# Side-chain changes in a minibinder against a LuxR-like autoinducer-binding domain

The target was a LuxR-like transcription factor protein from Rhodobacterales containing an autoinducer-binding domain, and the sequence may cover only one domain of it. The binder was a helical miniprotein of 77 residues.

Target sequence: MSTLRETCDSGFALAIHIRLTRPTLLFQTYDPAWSDHYSEHGYMLSDPVVHWGLENTGRVIWDSLADKDPEGVLTAARNFGLHHGWTLALGDRMDKTIAGFTRSDRAHTAEEIDRMTAIMTEIHEMTADFKTWPAAEQDRARRL

Starting binder: NNYKPTKEDEKLYKEASRLFGLYVLKELSEVSSKKEKKIVRLFAPLAAAILYKAYRQGDEDFVLEFIDFLKRMLAKN

Backbone model:
Amino acid sequence: MSTLRETCDSGFALAIHIRLTRPTLLFQTYDPAWSDHYSEHGYMLSDPVVHWGLENTGRVIWDSLADKDPEGVLTAARNFGLHHGWTLALGDRMDKTIAGFTRSDRAHTAEEIDRMTAIMTEIHEMTADFKTWPAAEQDRARRL
Amino acid sequence: NNYKPTKEDEKLYKEASRLFGLYVLKELSEVSSKKEKKIVRLFAPLAAAILYKAYRQGDEDFVLEFIDFLKRMLAKN
């Protein structure tokens, strides 16, 4: 977690093990102004990055989805300082982990992306059986 | 892209939709907090949209996987 916080100056969002109706774990560090704006406009239903992550596995740079953004979600994100974003999608179609990462000043380097991918892959694998963890451990993880 | 759903495609889509509705109700009954219920209400339409897209495109394998997953989840207590 601390590595992700250090490398994402404009924030990140992690939706871990989405089993259709909800993620098993959900973390986000975006500026509350953006999160509130996003929520108020109902952007999740039209967000091209979310749709891509639910339908695909791998990595996508947000700018590459600009022509599939009818509601202007990515344009709005840029206006809130999320200038350089990419997304990782892991897992099976019925059990997806989707993580969005941003910087305001520059794009992440290939080495940074590879390291973040390794971190998220480990998290995805470690948390596959999260619901079977002792309750105290589940509560501790939700606070990270 | 110009695919026209067949009657069999429609039958599978209706079954998947019925099972998904039951799964949403089960999930809402199992989560206790107002916050968690809001999360389900946010993600459920996304899953429904993905299922509909698969149906419209003739992605039978996806629709069958969706049905199989739901049957397994609904069989748990």

The site centred on a target loop running from I18 to P23. Binder helix 1 lay against it with F20, Y23 and E27. Binder helix 2 reached from that loop to a helical, largely nonpolar target surface formed by M44, L45, V50, H51, L54 and E55. Binder helix 3 met target R19 and L20, along with R93 and M94 in a second loop.

All structures and outcomes were computed rather than measured, with each shift in binding reflecting how a model rated the variant's predicted interface. Each variant was built on the best design up to that point, called the working design, and compared with it.

## L46A

Introducing L46A was predicted to lower binding to the target. In binder helix 2, L46 had spanned target M44, L45, V50, H51 and L54, whereas alanine only grazed H51 and L54. Binder K53 also lost its packing against target E55. A methyl group was probably too short to cover this nonpolar surface, and the leucine was kept.

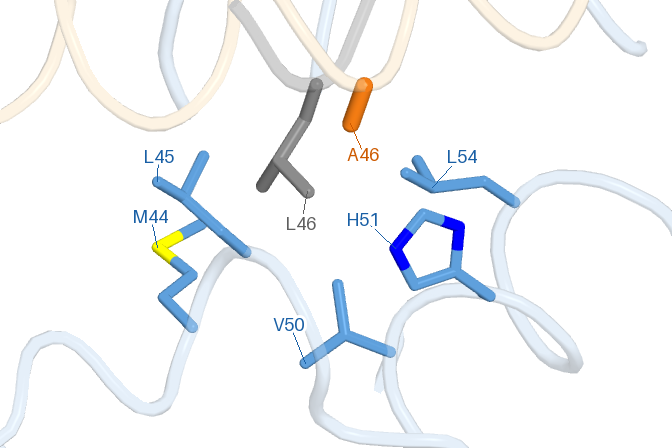
L46A beside target M44, L45, V50, H51 and L54, with the old side chain in gray, the new one in orange and target residues in blue. The close-ups each come from a single predicted structure, whose polar contacts are dashed; the text goes by what most predictions agree on, which may be fewer bonds.

## L42V and D61E

With L42V and D61E in place, predicted binding stayed level. Valine in binder helix 2 rested on target M44 as leucine had, and position 61 in helix 3 only brushed target R93 with either acid. Both changes preserved the chemistry and the contacts, and neither was carried forward.

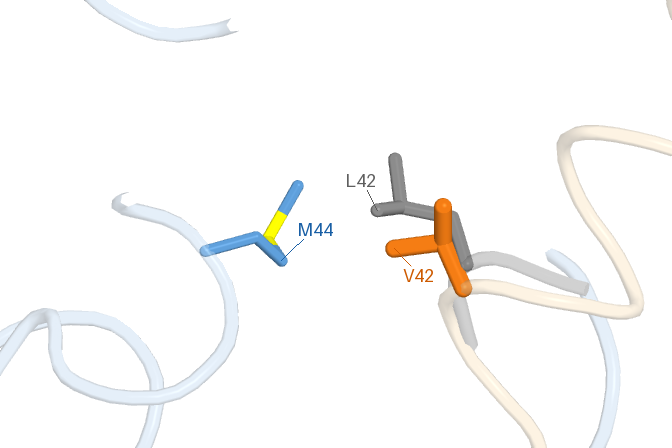
L42V beside target M44.

## A44S and A49G

In the variant with A44S and A49G, the binder's modelled hold on the target was stronger. Both positions lay in binder helix 2, where residue 44 skimmed target T21 and residue 49 had no steady partner, before or after. Binder L46 and K53 lost their packing against target V50 and E55, respectively. The contacts did not explain the gain, and neither change could be credited alone. Both entered the working design.

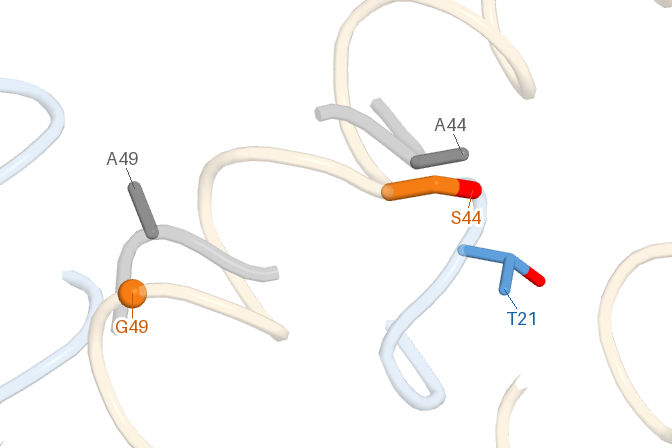
A44S and A49G, shown with target T21.

## I50L and F62Y

The mutant with I50L and F62Y was expected to bind much as the working design did. Leucine in binder helix 2 met target L54 and E55, as isoleucine had. Tyrosine in helix 3 added a hydroxyl but kept the ring against target R93 and M94. The pair was not adopted.

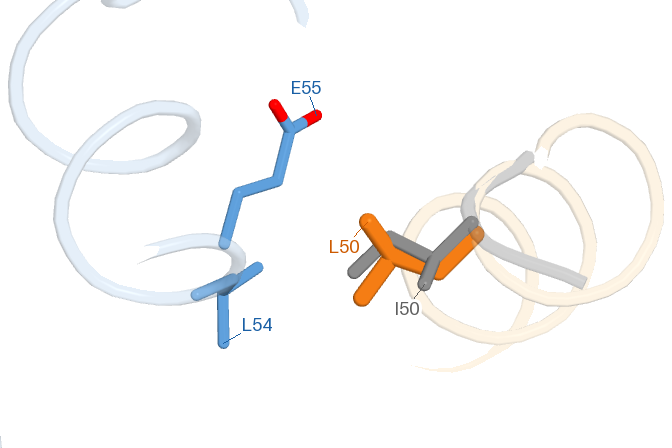
I50L beside target L54 and E55.

## V40I

Computationally, the binder carrying V40I bound comparably to the working design. Either side chain at this helix 2 position leaned on target R22, although binder V31 lost its contact with that arginine. The extra carbon found no new partner, and valine stayed.

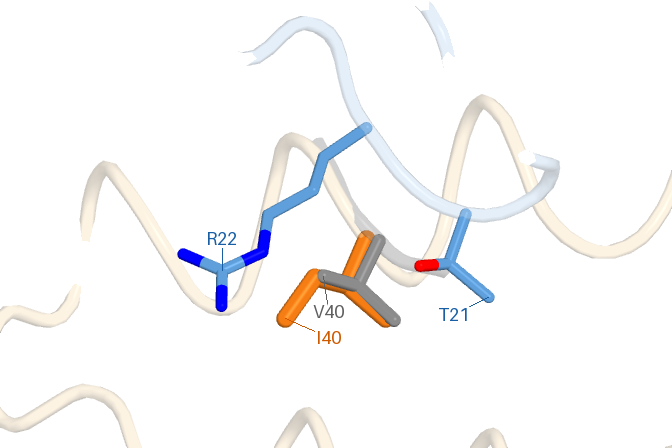
V40I beside target T21 and R22.

## V40Y and F43Y

Introducing V40Y and F43Y lowered predicted binding sharply. In binder helix 2, Y43 retained the phenylalanine's contacts with target I18, T21, R22, P23 and M44, while Y40 reached T21 as well as R22. Binder E27 lost its packing against T21 and its salt bridge to R22, and binder V31 also parted from R22.

A new salt bridge from binder E36 to R22 evidently did not compensate. The added bulk may have disturbed the fit of helix 1 against the target loop. Both changes were dropped.

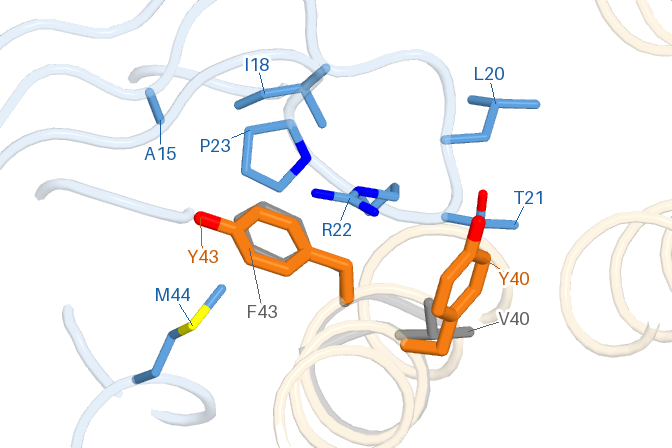
V40Y and F43Y among target A15, I18, L20, T21, R22, P23 and M44.

## F43I

With F43I in place, modelled binding held steady. Isoleucine kept target T21 and M44 but gave up I18, R22 and P23. Elsewhere, binder E36 formed a salt bridge with target R22, binder K38 hydrogen-bonded to the backbone of target S39, and binder I39 met target M44. These gains may have offset the loss of the ring. The working design retained F43.

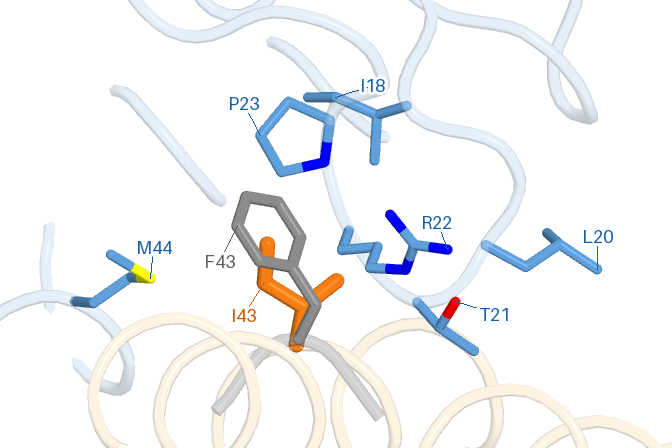
F43I among target I18, L20, T21, R22, P23 and M44.

## E27Y

In the E27Y variant, the binder's predicted hold was far weaker. In binder helix 1, E27 had rested against target T21, hydrogen-bonded to it and formed a salt bridge with target R22. Tyrosine lay against R22 and made a hydrogen bond there, but it left T21 and carried no charge. Binder V31 lost R22 as well. A carboxylate able to engage both target residues seemed the better match, and E27 remained.

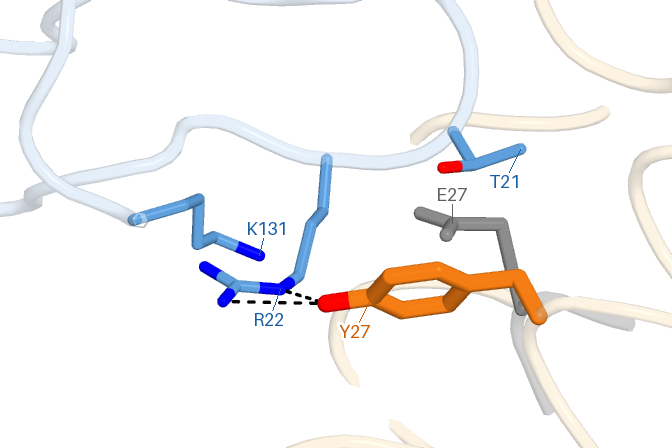
E27Y with target T21, R22 and K131.

## V40Q and F69I

The mutant with V40Q and F69I was expected to bind far less avidly than the working design. Binder V40 had touched target R22, and F69 in binder helix 3 had covered target R19, L20 and M94. The variant could not be placed reliably on the target, so its contacts were unknown. Losing a ring that joined two target loops was a plausible cause, but the polar glutamine could also have contributed. Neither change was kept.

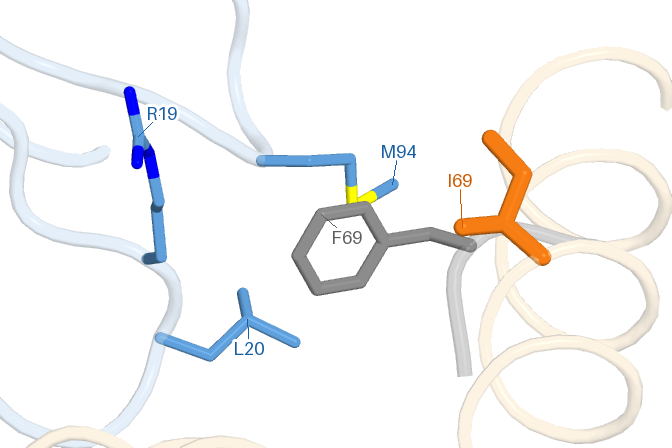
F69I near target R19, L20 and M94, with the variant laid onto the earlier design's pose.

## F20W and E65Y

Computationally, the binder carrying F20W and E65Y bound much less favorably than the working design. F20 in binder helix 1 had sat against target L20 and T21, and E65 in helix 3 against target M94. The variant's binding position was too uncertain to read contacts from. Either larger side chain might have crowded the interface, and the pair was set aside.

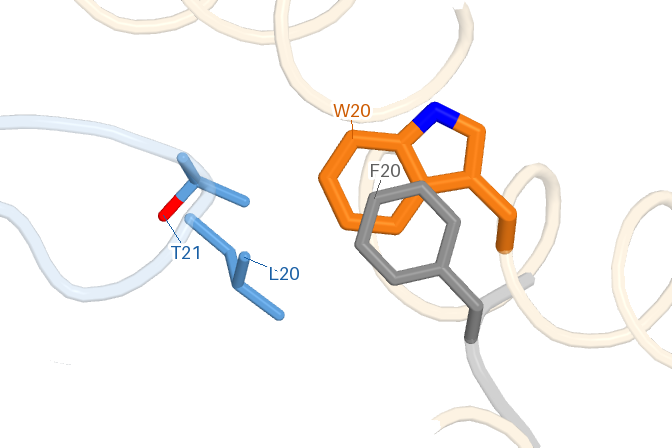
F20W near target L20 and T21.

## I50L

Introducing I50L alone raised predicted binding. The side chain's partners were still target L54 and E55, so the contacts offered no direct explanation. Leucine branches farther from the backbone than isoleucine and generally suits helices better, which may have improved the fit. The same change had been neutral alongside F62Y, suggesting that the tyrosine had cancelled its benefit. I50L joined the working design.

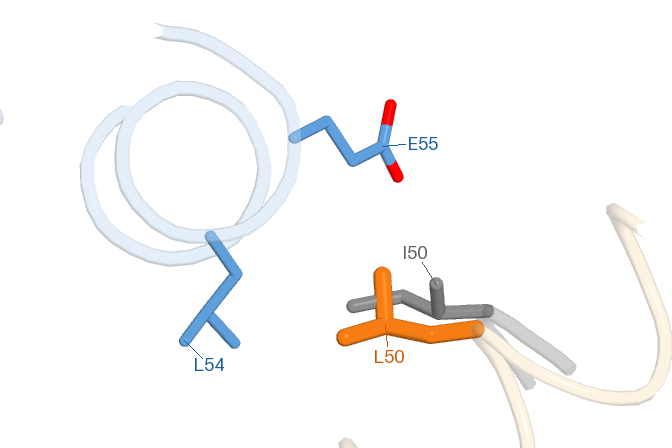
I50L with target L54 and E55.

## V40I and E65K

With V40I and E65K in place, computed binding stayed about level. Binder I40 still met target R22. Reversing the charge at binder position 65 removed the salt bridge to target R93 and left only a glancing contact with M94. Binder Y23 lost its hydrogen bond to the target R19 backbone, and binder V31 lost R22.

Binder I39 and K53 gained packing against target L26 and E55, respectively, which may have balanced those losses. The E65 salt bridge appeared dispensable in this setting. The working design was unchanged.

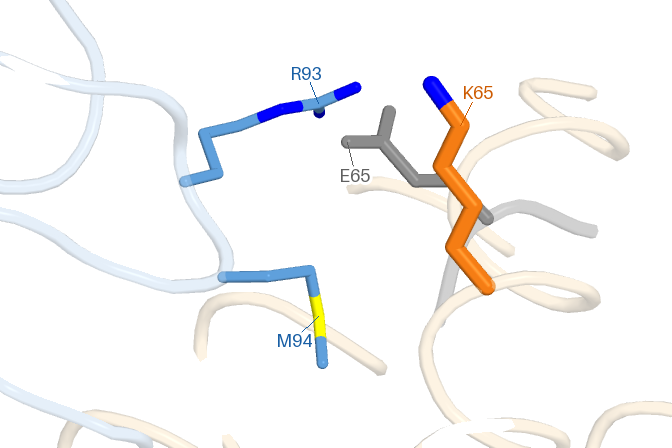
E65K beside target R93 and M94.

## F62V and F69R

In the variant with F62V and F69R, the binder's modelled hold was much weaker. In binder helix 3, V62 kept target R93 but lost M94. R69 kept M94 and formed a salt bridge with target D92, but left R19 and L20. The hydrogen bond from binder Y23 to target R19 and the salt bridge from binder D59 to target R93 also disappeared.

Although binder L70 and M73 now reached target L20, the new contacts apparently could not replace the aromatic cover over these loops. Both phenylalanines stayed.

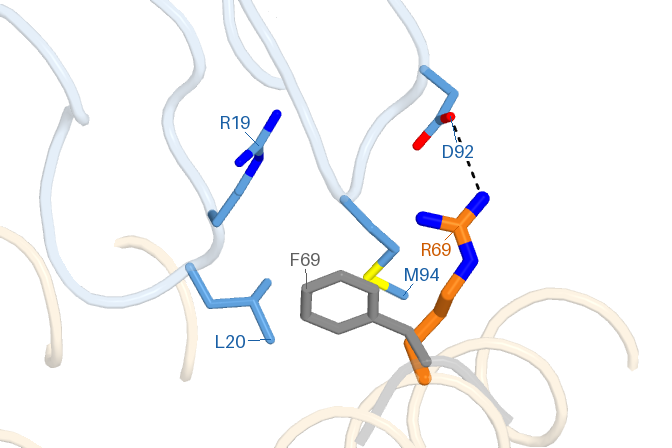
F69R with target R19, L20, D92 and M94.

## F43G and L50A

The mutant with F43G and L50A was expected to bind far less avidly than the working design. Glycine replaced the broad contacts of binder F43 with faint ones to target L20, T21 and M44, and binder A50 no longer reached target L54 or E55. Binder E27 also lost its packing against T21.

New contacts from binder Y23 and L70 to target L20, and from binder L42 to target L45, did not make up the difference. Helix 2 had probably lost too much nonpolar surface, and glycine may have loosened it. The changes were discarded.

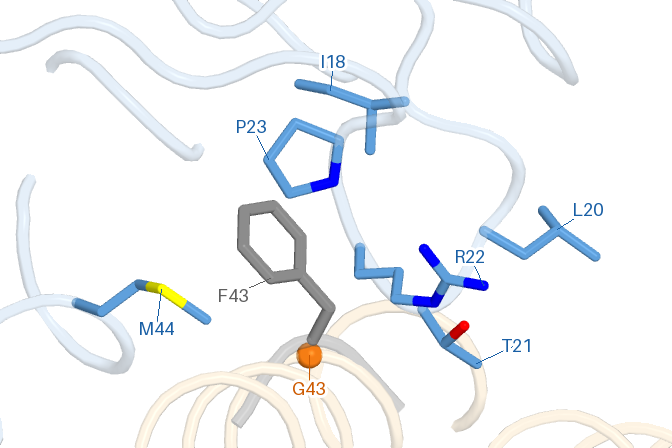
F43G among target I18, L20, T21, R22, P23 and M44.

## P45A and L70N

Computationally, the binder carrying P45A and L70N bound more favorably than the working design. Before and after, binder residue 45 only grazed target L45, as residue 70 did target L20. Elsewhere, binder E30 gained a salt bridge to target R22 and binder L42 reached target L45, while binder I39 left R22.

Replacing a proline within helix 2 may have let the helix settle differently, but that effect could not be separated from L70N in helix 3. Both changes were carried forward.

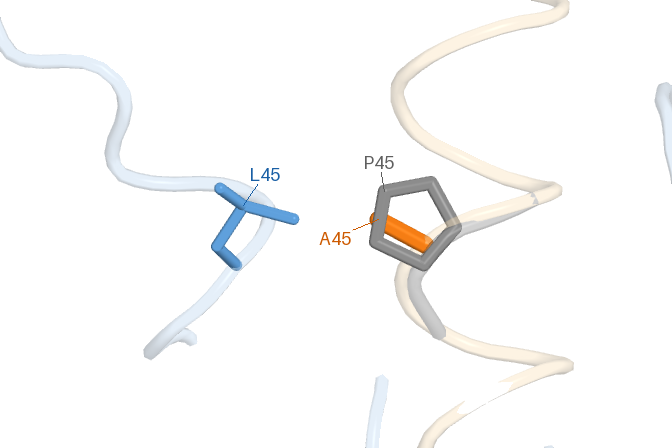
P45A beside target L45.

## F43Y

Introducing F43Y alone was predicted to leave binding intact. Tyrosine met target I18, T21, R22, P23 and M44 just as phenylalanine had, so the site seemed to tolerate the hydroxyl. This pointed to V40Y, or the two tyrosines together, as the source of the earlier sharp loss, although the working design had since changed. F43 was retained.

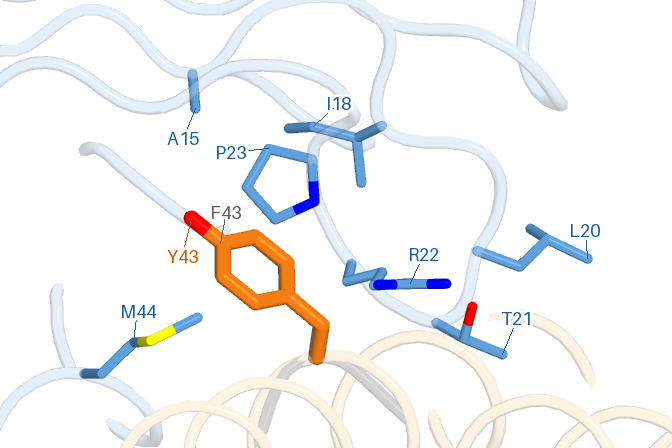
F43Y among target A15, I18, L20, T21, R22, P23 and M44.

## The final design and what the target favors

The best design carried A44S, P45A, A49G, I50L and L70N. Its predicted binding was far better than that of the starting binder, and its interface was modelled with confidence.

Final binder: NNYKPTKEDEKLYKEASRLFGLYVLKELSEVSSKKEKKIVRLFSALAAGLLYKAYRQGDEDFVLEFIDFNKRMLAKN

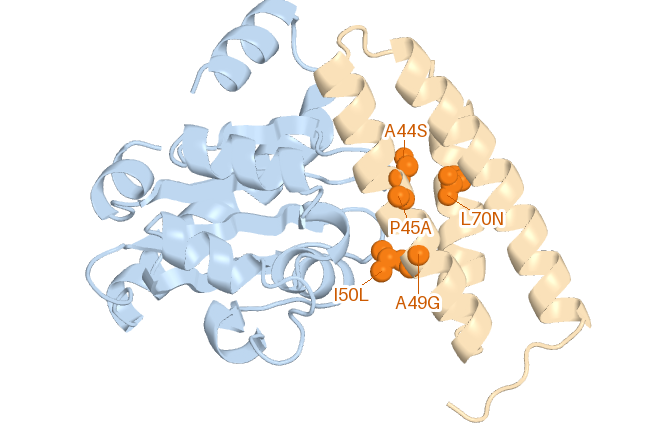
The whole final complex, with the target in pale blue, the binder in pale orange and the side chains that differ from the start as orange spheres.

At target T21 and R22, the predictions favored glutamate at binder position 27. The final design surrounded it with the rings of F20 and Y23 and a further salt bridge from E30. Along helix 2, they favored leucine at binder positions 46 and 50 over the target surface around M44, L45 and L54. Position 43 accepted phenylalanine, tyrosine or isoleucine, and position 40 accepted valine or isoleucine. In helix 3, they favored keeping F62 and F69, which with F66 covered target L20 and M94. Paired changes at binder positions with little target contact, 44 with 49 and 45 with 70, also improved predicted binding.

The predictions argued against shortening binder L46 to alanine or exchanging E27 for tyrosine. On the less specific evidence of paired changes, they also disfavored trimming positions 43 and 50 together, replacing the helix 3 rings with smaller or charged side chains, putting tyrosine or glutamine at 40, and enlarging 20 and 65 together.